Client: The target is hypoxanthine phosphoribosyltransferase from unclassified Acidobacteriota.

Target sequence: MKLSRDVLRSESQIAERVRQLGKEITDAYAQQEISVLGVLKGAFIFLADLTRQIRLPMELGFVESVASRRSDSLTEIIFATALRFSSSFRIEGTHLLLVEDILDTGVTLAYLCEQIQLYQPRSLRVCSLLDKPHRRKVDFSPDFVGFQVPDRHVVGYGLDYQGKYRNLPFLTYVE

Starting minibinder: SELERIARAYMREHPDSYIGGMLSERVEKKFGEGFHPTEEETQTFIRVLEFLRRKAKDPNDRAFAQALLDVLLQ

Consultant: All structures and binding outcomes here are computed predictions, not laboratory measurements.

Client: How would the binder mutations lysine 30 to arginine, glutamate 41 to glycine and phenylalanine 51 to tyrosine change engagement with the target?

Consultant: They greatly weaken predicted engagement, so the starting design remains the running best. Phe51, in the binder's third helix, lies against target Ala110, Tyr111 and Glu114, while Glu41 only grazes target Arg70 and Lys30 has no lasting contact. The variant cannot be placed reliably. A hydroxyl may suit that helical patch poorly, but this trial doesn't isolate it.

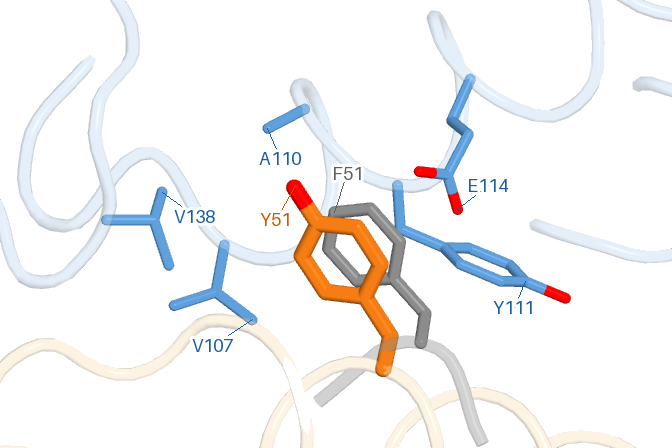
Phenylalanine 51 to tyrosine near target Ala110, Tyr111 and Glu114, with the old side chain gray, the new one orange and target residues blue. Each close-up shows one of several predicted models, with close polar atoms joined by dashes; the description keeps to bonds found in a majority of the models.

Client: Which way do threonine 44 to tyrosine, arginine 54 to valine and alanine 56 to tyrosine shift affinity?

Consultant: Downward; predicted affinity drops, and the binding position becomes uncertain. Valine cannot make Arg54's salt bridge to target Glu114. The tyrosines also add bulk where small residues just brush target Phe79, Lys137 and Val138, so the cause could be shared.

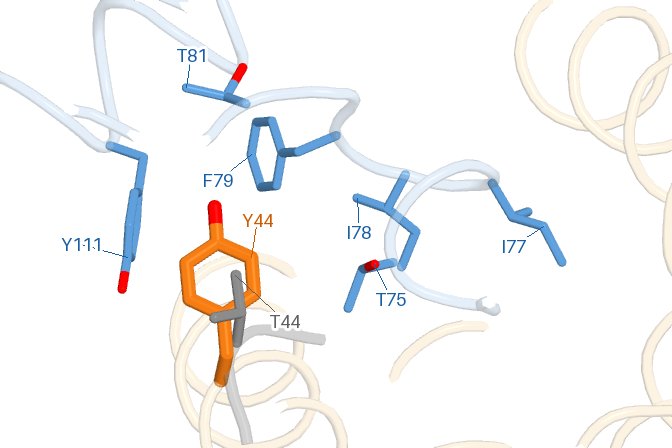
Threonine 44 to tyrosine near target Ile78, Phe79 and Tyr111.

Client: Do tyrosine 18 to leucine, lysine 30 to aspartate and phenylalanine 45 to alanine favor binding?

Consultant: They disfavor it in the prediction. Leu18, in the second helix, keeps tyrosine's target partners, Thr105, Val107 and Lys137. The binder shifts, bringing Ala45 and Leu49 against target Ile78 and Asp30 just within reach of Ser71. These contacts don't explain the drop.

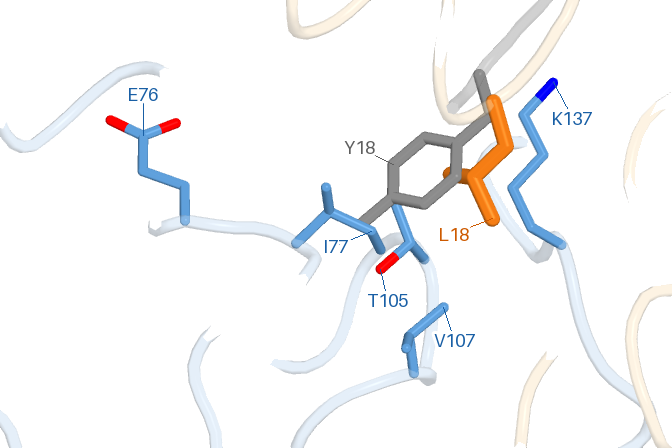
Tyrosine 18 to leucine near target Thr105, Val107 and Lys137.

Client: Could phenylalanine 45 to glycine, phenylalanine 51 to tyrosine and lysine 57 to asparagine weaken the interaction?

Consultant: Yes, the predicted weakening is severe, with no dependable binding arrangement. Lys57, in a binder loop, normally rests against target Lys137 and Val138 and makes a backbone hydrogen bond with the former. Asparagine offers less nonpolar surface there, glycine may destabilize the third helix, and Tyr51 is again a suspect.

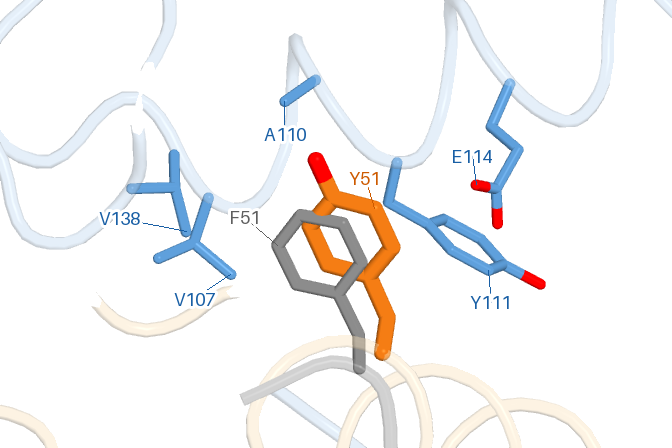
Phenylalanine 51 to tyrosine beside target Val107, Ala110 and Tyr111.

Client: Does phenylalanine 51 to tryptophan alone retain, exceed or fall short of the running best's binding?

Consultant: It is predicted to fall far short. Phenylalanine's seat on target Ala110, Tyr111 and Glu114 gives way to an unresolved placement. Since tryptophan is also aromatic, I infer that this patch needs a particular shape, not just any ring.

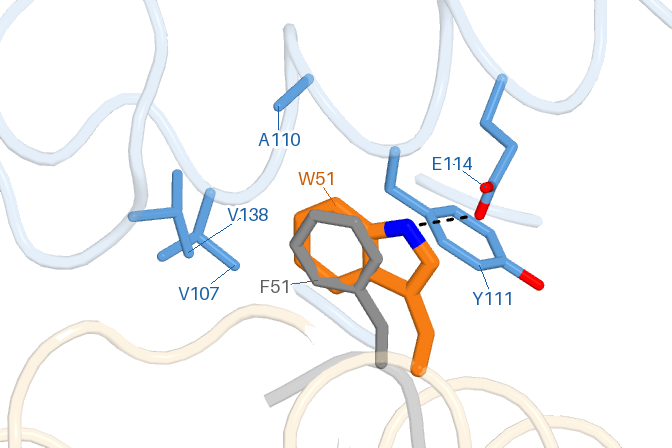
Phenylalanine 51 to tryptophan near target Ala110, Tyr111 and Glu114.

Client: How would glutamate 41, threonine 44 and phenylalanine 45, each changed to leucine, affect engagement?

Consultant: They weaken modelled engagement. Glu41 and Thr44 only skim target Arg70 and Phe79, and Phe45 has no persistent partner. The variant's placement is too uncertain to show why, but lining this stretch of helix with leucines brings no benefit.

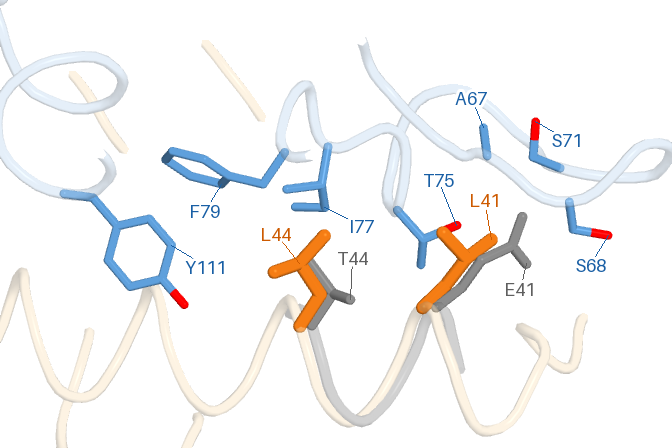
Threonine 44 to leucine and glutamate 41 to leucine near target Ser71, Thr75 and Phe79.

Client: Predict the affinity shift for tyrosine 18 to tryptophan, glutamate 41 to glutamine and phenylalanine 45 to arginine.

Consultant: Downward; affinity is expected to fall. In a shifted pose, Trp18 keeps target Val107 and Lys137 but loses Thr105. Gln41 gives up the faint contact with target Arg70, and Arg45 only brushes Thr75. The larger ring may fit less well, though it isn't tested alone.

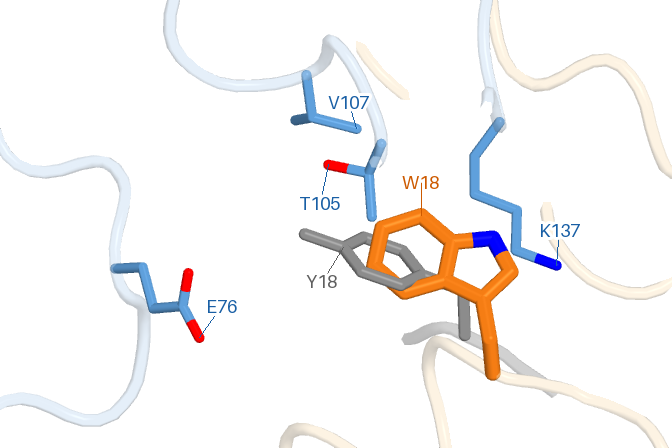
Tyrosine 18 to tryptophan near target Thr105, Val107 and Lys137.

Client: Does alanine 56 to phenylalanine favor binding or disfavor it?

Consultant: Neither, the prediction suggests. Alanine in this loop grazes target Lys137 and Val138, whereas phenylalanine leans on Lys137 as the binder repositions. The ring seems tolerated, but the running best is still the starting design.

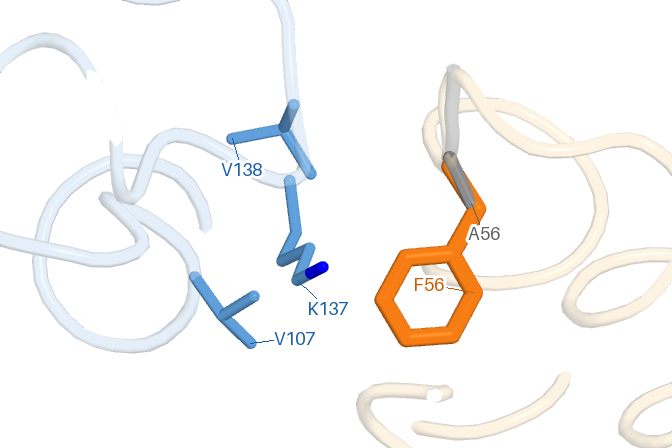
Alanine 56 to phenylalanine near target Lys137 and Val138.

Client: Could threonine 44 to glutamine, glutamate 50 to arginine and lysine 57 to leucine weaken the interaction?

Consultant: Unlikely; they are predicted to strengthen it greatly, and all three enter the running best. Leu57 keeps the backbone hydrogen bond to target Lys137 and extends its contacts to the whole loop segment from Arg136 to Asp139. Leucine plausibly covers the nonpolar parts of these residues without bringing another positive charge near Arg136 and Lys137.

Gln44 lies against target Phe79 and hydrogen bonds to its backbone, while Arg50 has no stable contact. The binder also shifts, setting Arg26 and Phe45 on target Phe79 and Val48 on Ile78. No single mutation can take the credit.

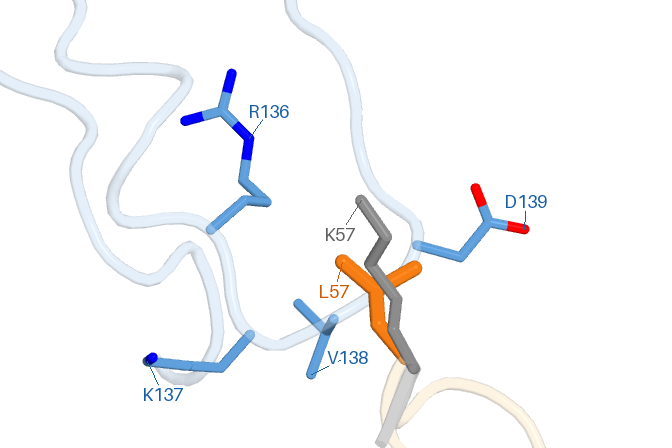
Lysine 57 to leucine beside target Arg136, Lys137, Val138 and Asp139.

Client: How does a variant with arginine 26 to leucine, lysine 29 to tyrosine and arginine 47 to leucine compare with the running best?

Consultant: It roughly retains predicted binding and isn't carried forward. Position 26 trades target Phe79 for Thr75 and Ile78, Tyr29 grazes Arg69, and Leu47 stays marginal at Tyr111. Binder Gln44, Phe45 and Val48 also leave Phe79, so those contacts appear replaceable.

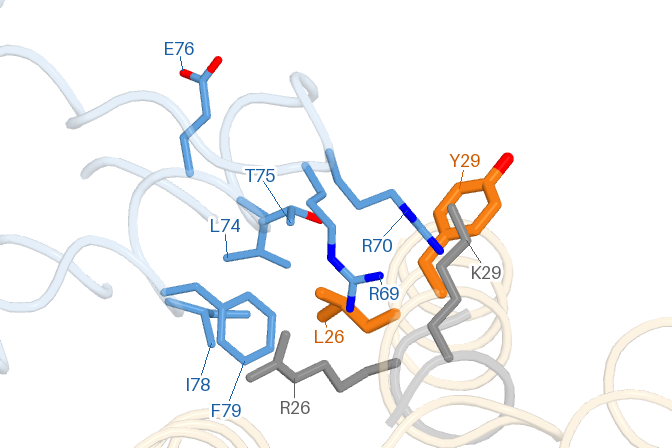
Arginine 26 to leucine and lysine 29 to tyrosine near target Arg69, Thr75, Ile78 and Phe79.

Client: How would phenylalanine 45 to tryptophan change engagement?

Consultant: It weakens computed engagement. Phe45 rests on target Phe79, but tryptophan finds no lasting partner. The binder moves, separating Arg26 from target Phe79 and Ile19 from target Lys137, and breaking Lys55's backbone hydrogen bond to target Asp139. The cost may come from disturbing those distant loop contacts.

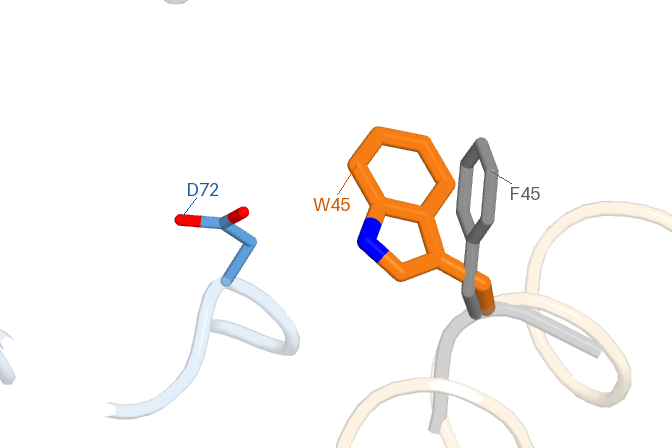
Phenylalanine 45 to tryptophan near target Asp72, with the old binder overlaid on the new pose.

Client: In which direction does alanine 65 to valine move affinity?

Consultant: Upward; predicted affinity rises, and Val65 joins the running best. Neither residue at this fourth-helix position makes steady contact with the target, so direct contacts don't explain the gain. Valine might improve the binder's internal packing, but that is conjecture.

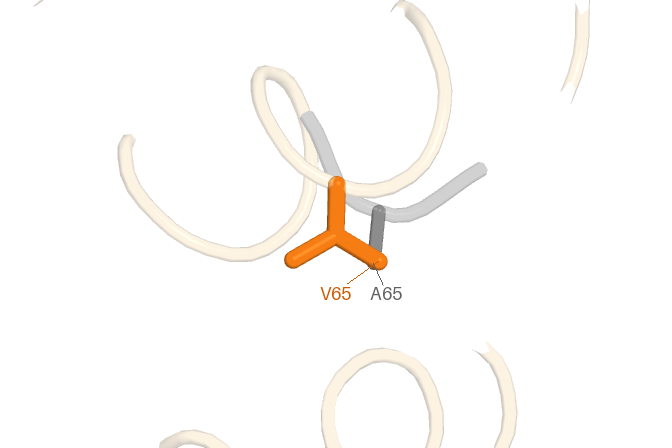
Alanine 65 to valine, with no target residue near enough to draw.

Client: Do glutamine 44 to asparagine, phenylalanine 51 to methionine and leucine 57 to valine favor binding?

Consultant: They are predicted to disfavor it. Gln44, by now only skimming target Ile78, becomes an asparagine that hydrogen bonds to Tyr111. However, Met51 loses target Ala110, and Val57 keeps its backbone bond but loses Arg136 and Asp139. Reduced coverage at both sites may outweigh the new bond.

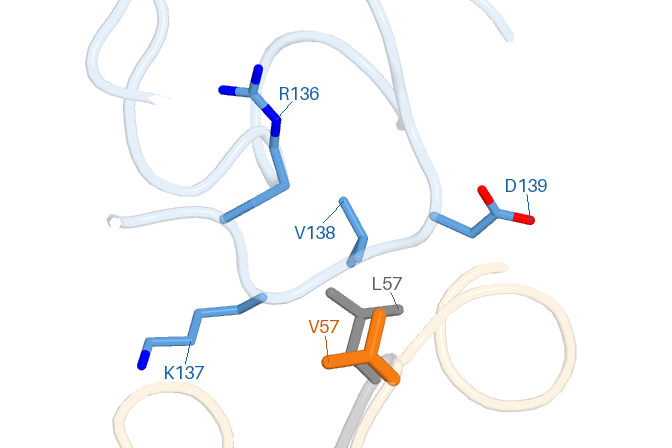
Leucine 57 to valine beside target Arg136, Lys137, Val138 and Asp139.

Client: Could tyrosine 18 to isoleucine, methionine 22 to glutamine and valine 48 to leucine weaken the interaction?

Consultant: Yes, the prediction is weaker. Ile18 keeps only target Thr105. Met22 lies against target Leu74 and Val107, whereas polar glutamine merely grazes Val107. Leu48 preserves the contact with target Tyr111, and binder Ile19 picks up Val107, but that apparently cannot replace the lost nonpolar packing.

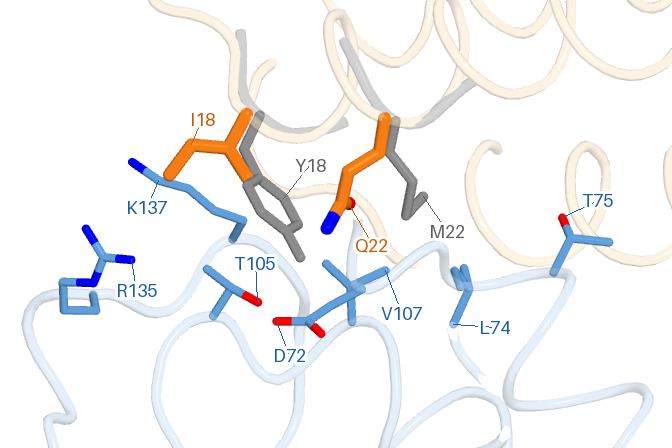
Methionine 22 to glutamine and tyrosine 18 to isoleucine near target Leu74, Thr105, Val107 and Lys137.

Client: Does phenylalanine 51 to glutamate retain, exceed or fall short of the running best's binding?

Consultant: It falls far short in the prediction, with no trustworthy placement. The mutation removes the ring from target Ala110 and Tyr111 and would put a negative charge beside Glu114. Lost packing and repulsion probably both contribute.

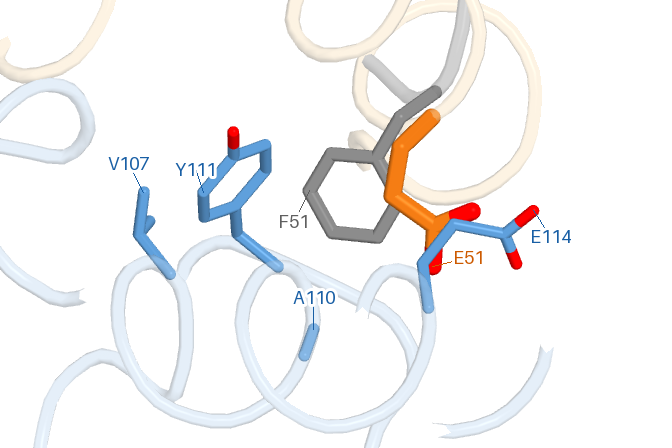
Phenylalanine 51 to glutamate near target Ala110, Tyr111 and Glu114.

Client: How would tyrosine 18 to leucine, glutamine 44 to isoleucine and phenylalanine 51 to tyrosine change engagement?

Consultant: They sharply weaken predicted engagement. Tyr51 keeps phenylalanine's partners and adds hydrogen bonds to the backbone of target Val107 and Tyr111. Ile44 meets target Phe79 and Thr81, and Arg47 hydrogen bonds to Tyr111. But Leu18 abandons target Thr105, Val107 and Lys137 for Leu74, while Ile19 loses Lys137 and Met22 loses Val107. The added bonds seem not to compensate for displacing the second helix's contacts.

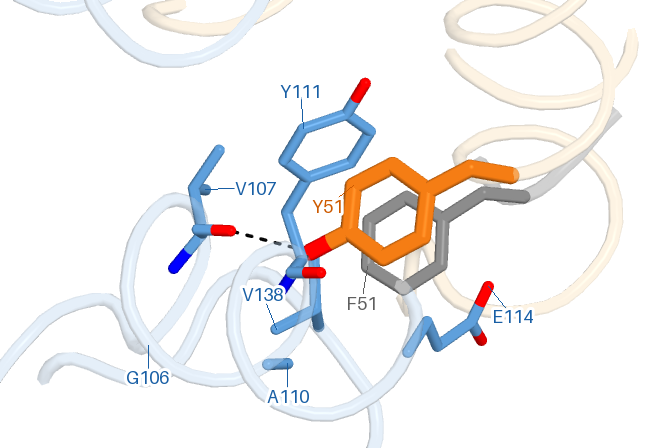
Phenylalanine 51 to tyrosine near target Val107, Ala110, Tyr111 and Glu114.

Client: Predict how arginine 26 to tyrosine shifts affinity.

Consultant: In neither direction; modelled affinity is about unchanged, and Arg26 stays. Both side chains only skim target Thr75, suggesting a permissive position at the interface's edge.

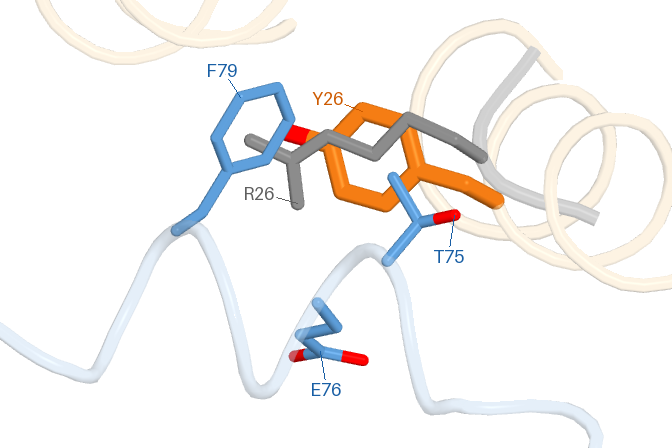
Arginine 26 to tyrosine near target Thr75, Glu76 and Phe79.

Client: Does arginine 54 to lysine favor binding or disfavor it?

Consultant: Neither, going by the prediction, so Arg54 is kept. Lysine preserves the salt bridge to target Glu114, which suggests that either positive side chain serves.

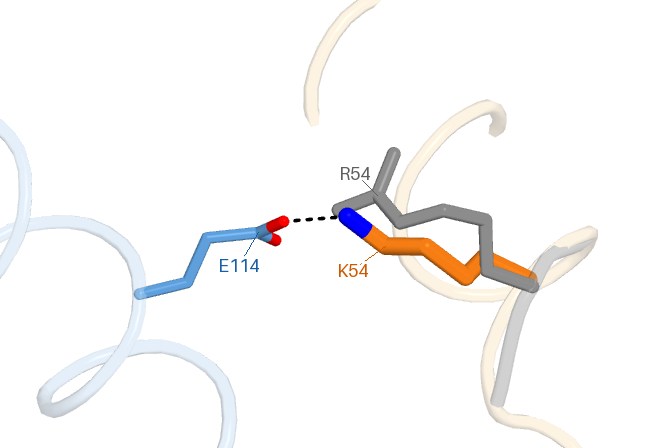
Arginine 54 to lysine beside target Glu114.

Client: Which design is best overall?

Consultant: The one carrying threonine 44 to glutamine, glutamate 50 to arginine, lysine 57 to leucine and alanine 65 to valine. Its interface is confidently modelled, and its predicted binding is far better than the start's.

Final sequence: SELERIARAYMREHPDSYIGGMLSERVEKKFGEGFHPTEEETQQFIRVLRFLRRKALDPNDRAFVQALLDVLLQ

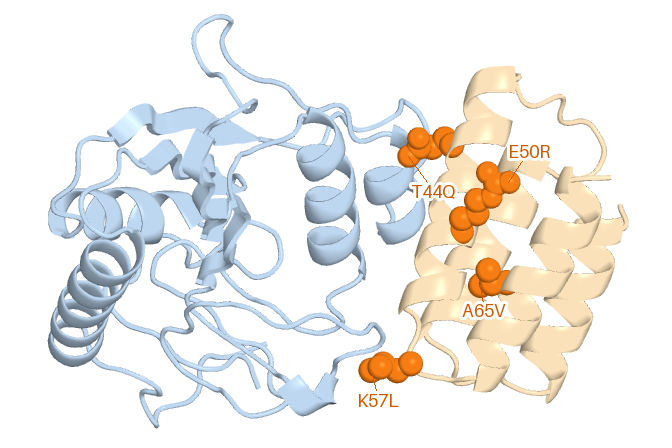
The final complex, with the target pale blue, the binder pale orange and side chains differing from the start as orange spheres.

Client: What does this target want from a binder?

Consultant: The predictions favor close nonpolar packing on its Val107 to Glu114 helix and its Arg136 to Asp139 loop. On the helix, they favor binder Phe51 against Ala110, Tyr111 and Glu114, Val48 against Tyr111, and a positive residue at 54 paired with Glu114. On the loop, they favor binder Leu57, with backbone hydrogen bonds from positions 55 and 57 to Asp139 and Lys137. Binder Tyr18, Ile19 and Met22 complete the interface across target Leu74, Thr105, Val107 and Lys137. Support for positions 18, 22, 48 and 57 comes only from combined mutations. Position 26 looks flexible, and Val65 helps without steady target contact.

The predictions argue most clearly against tryptophan or glutamate at 51 and tryptophan at 45. Tyrosine at 51, replacing Tyr18, a polar residue at 22 and losing the charge at 54 also look risky, though each appears only alongside other mutations. New hydrogen bonds seem a poor trade for established packing.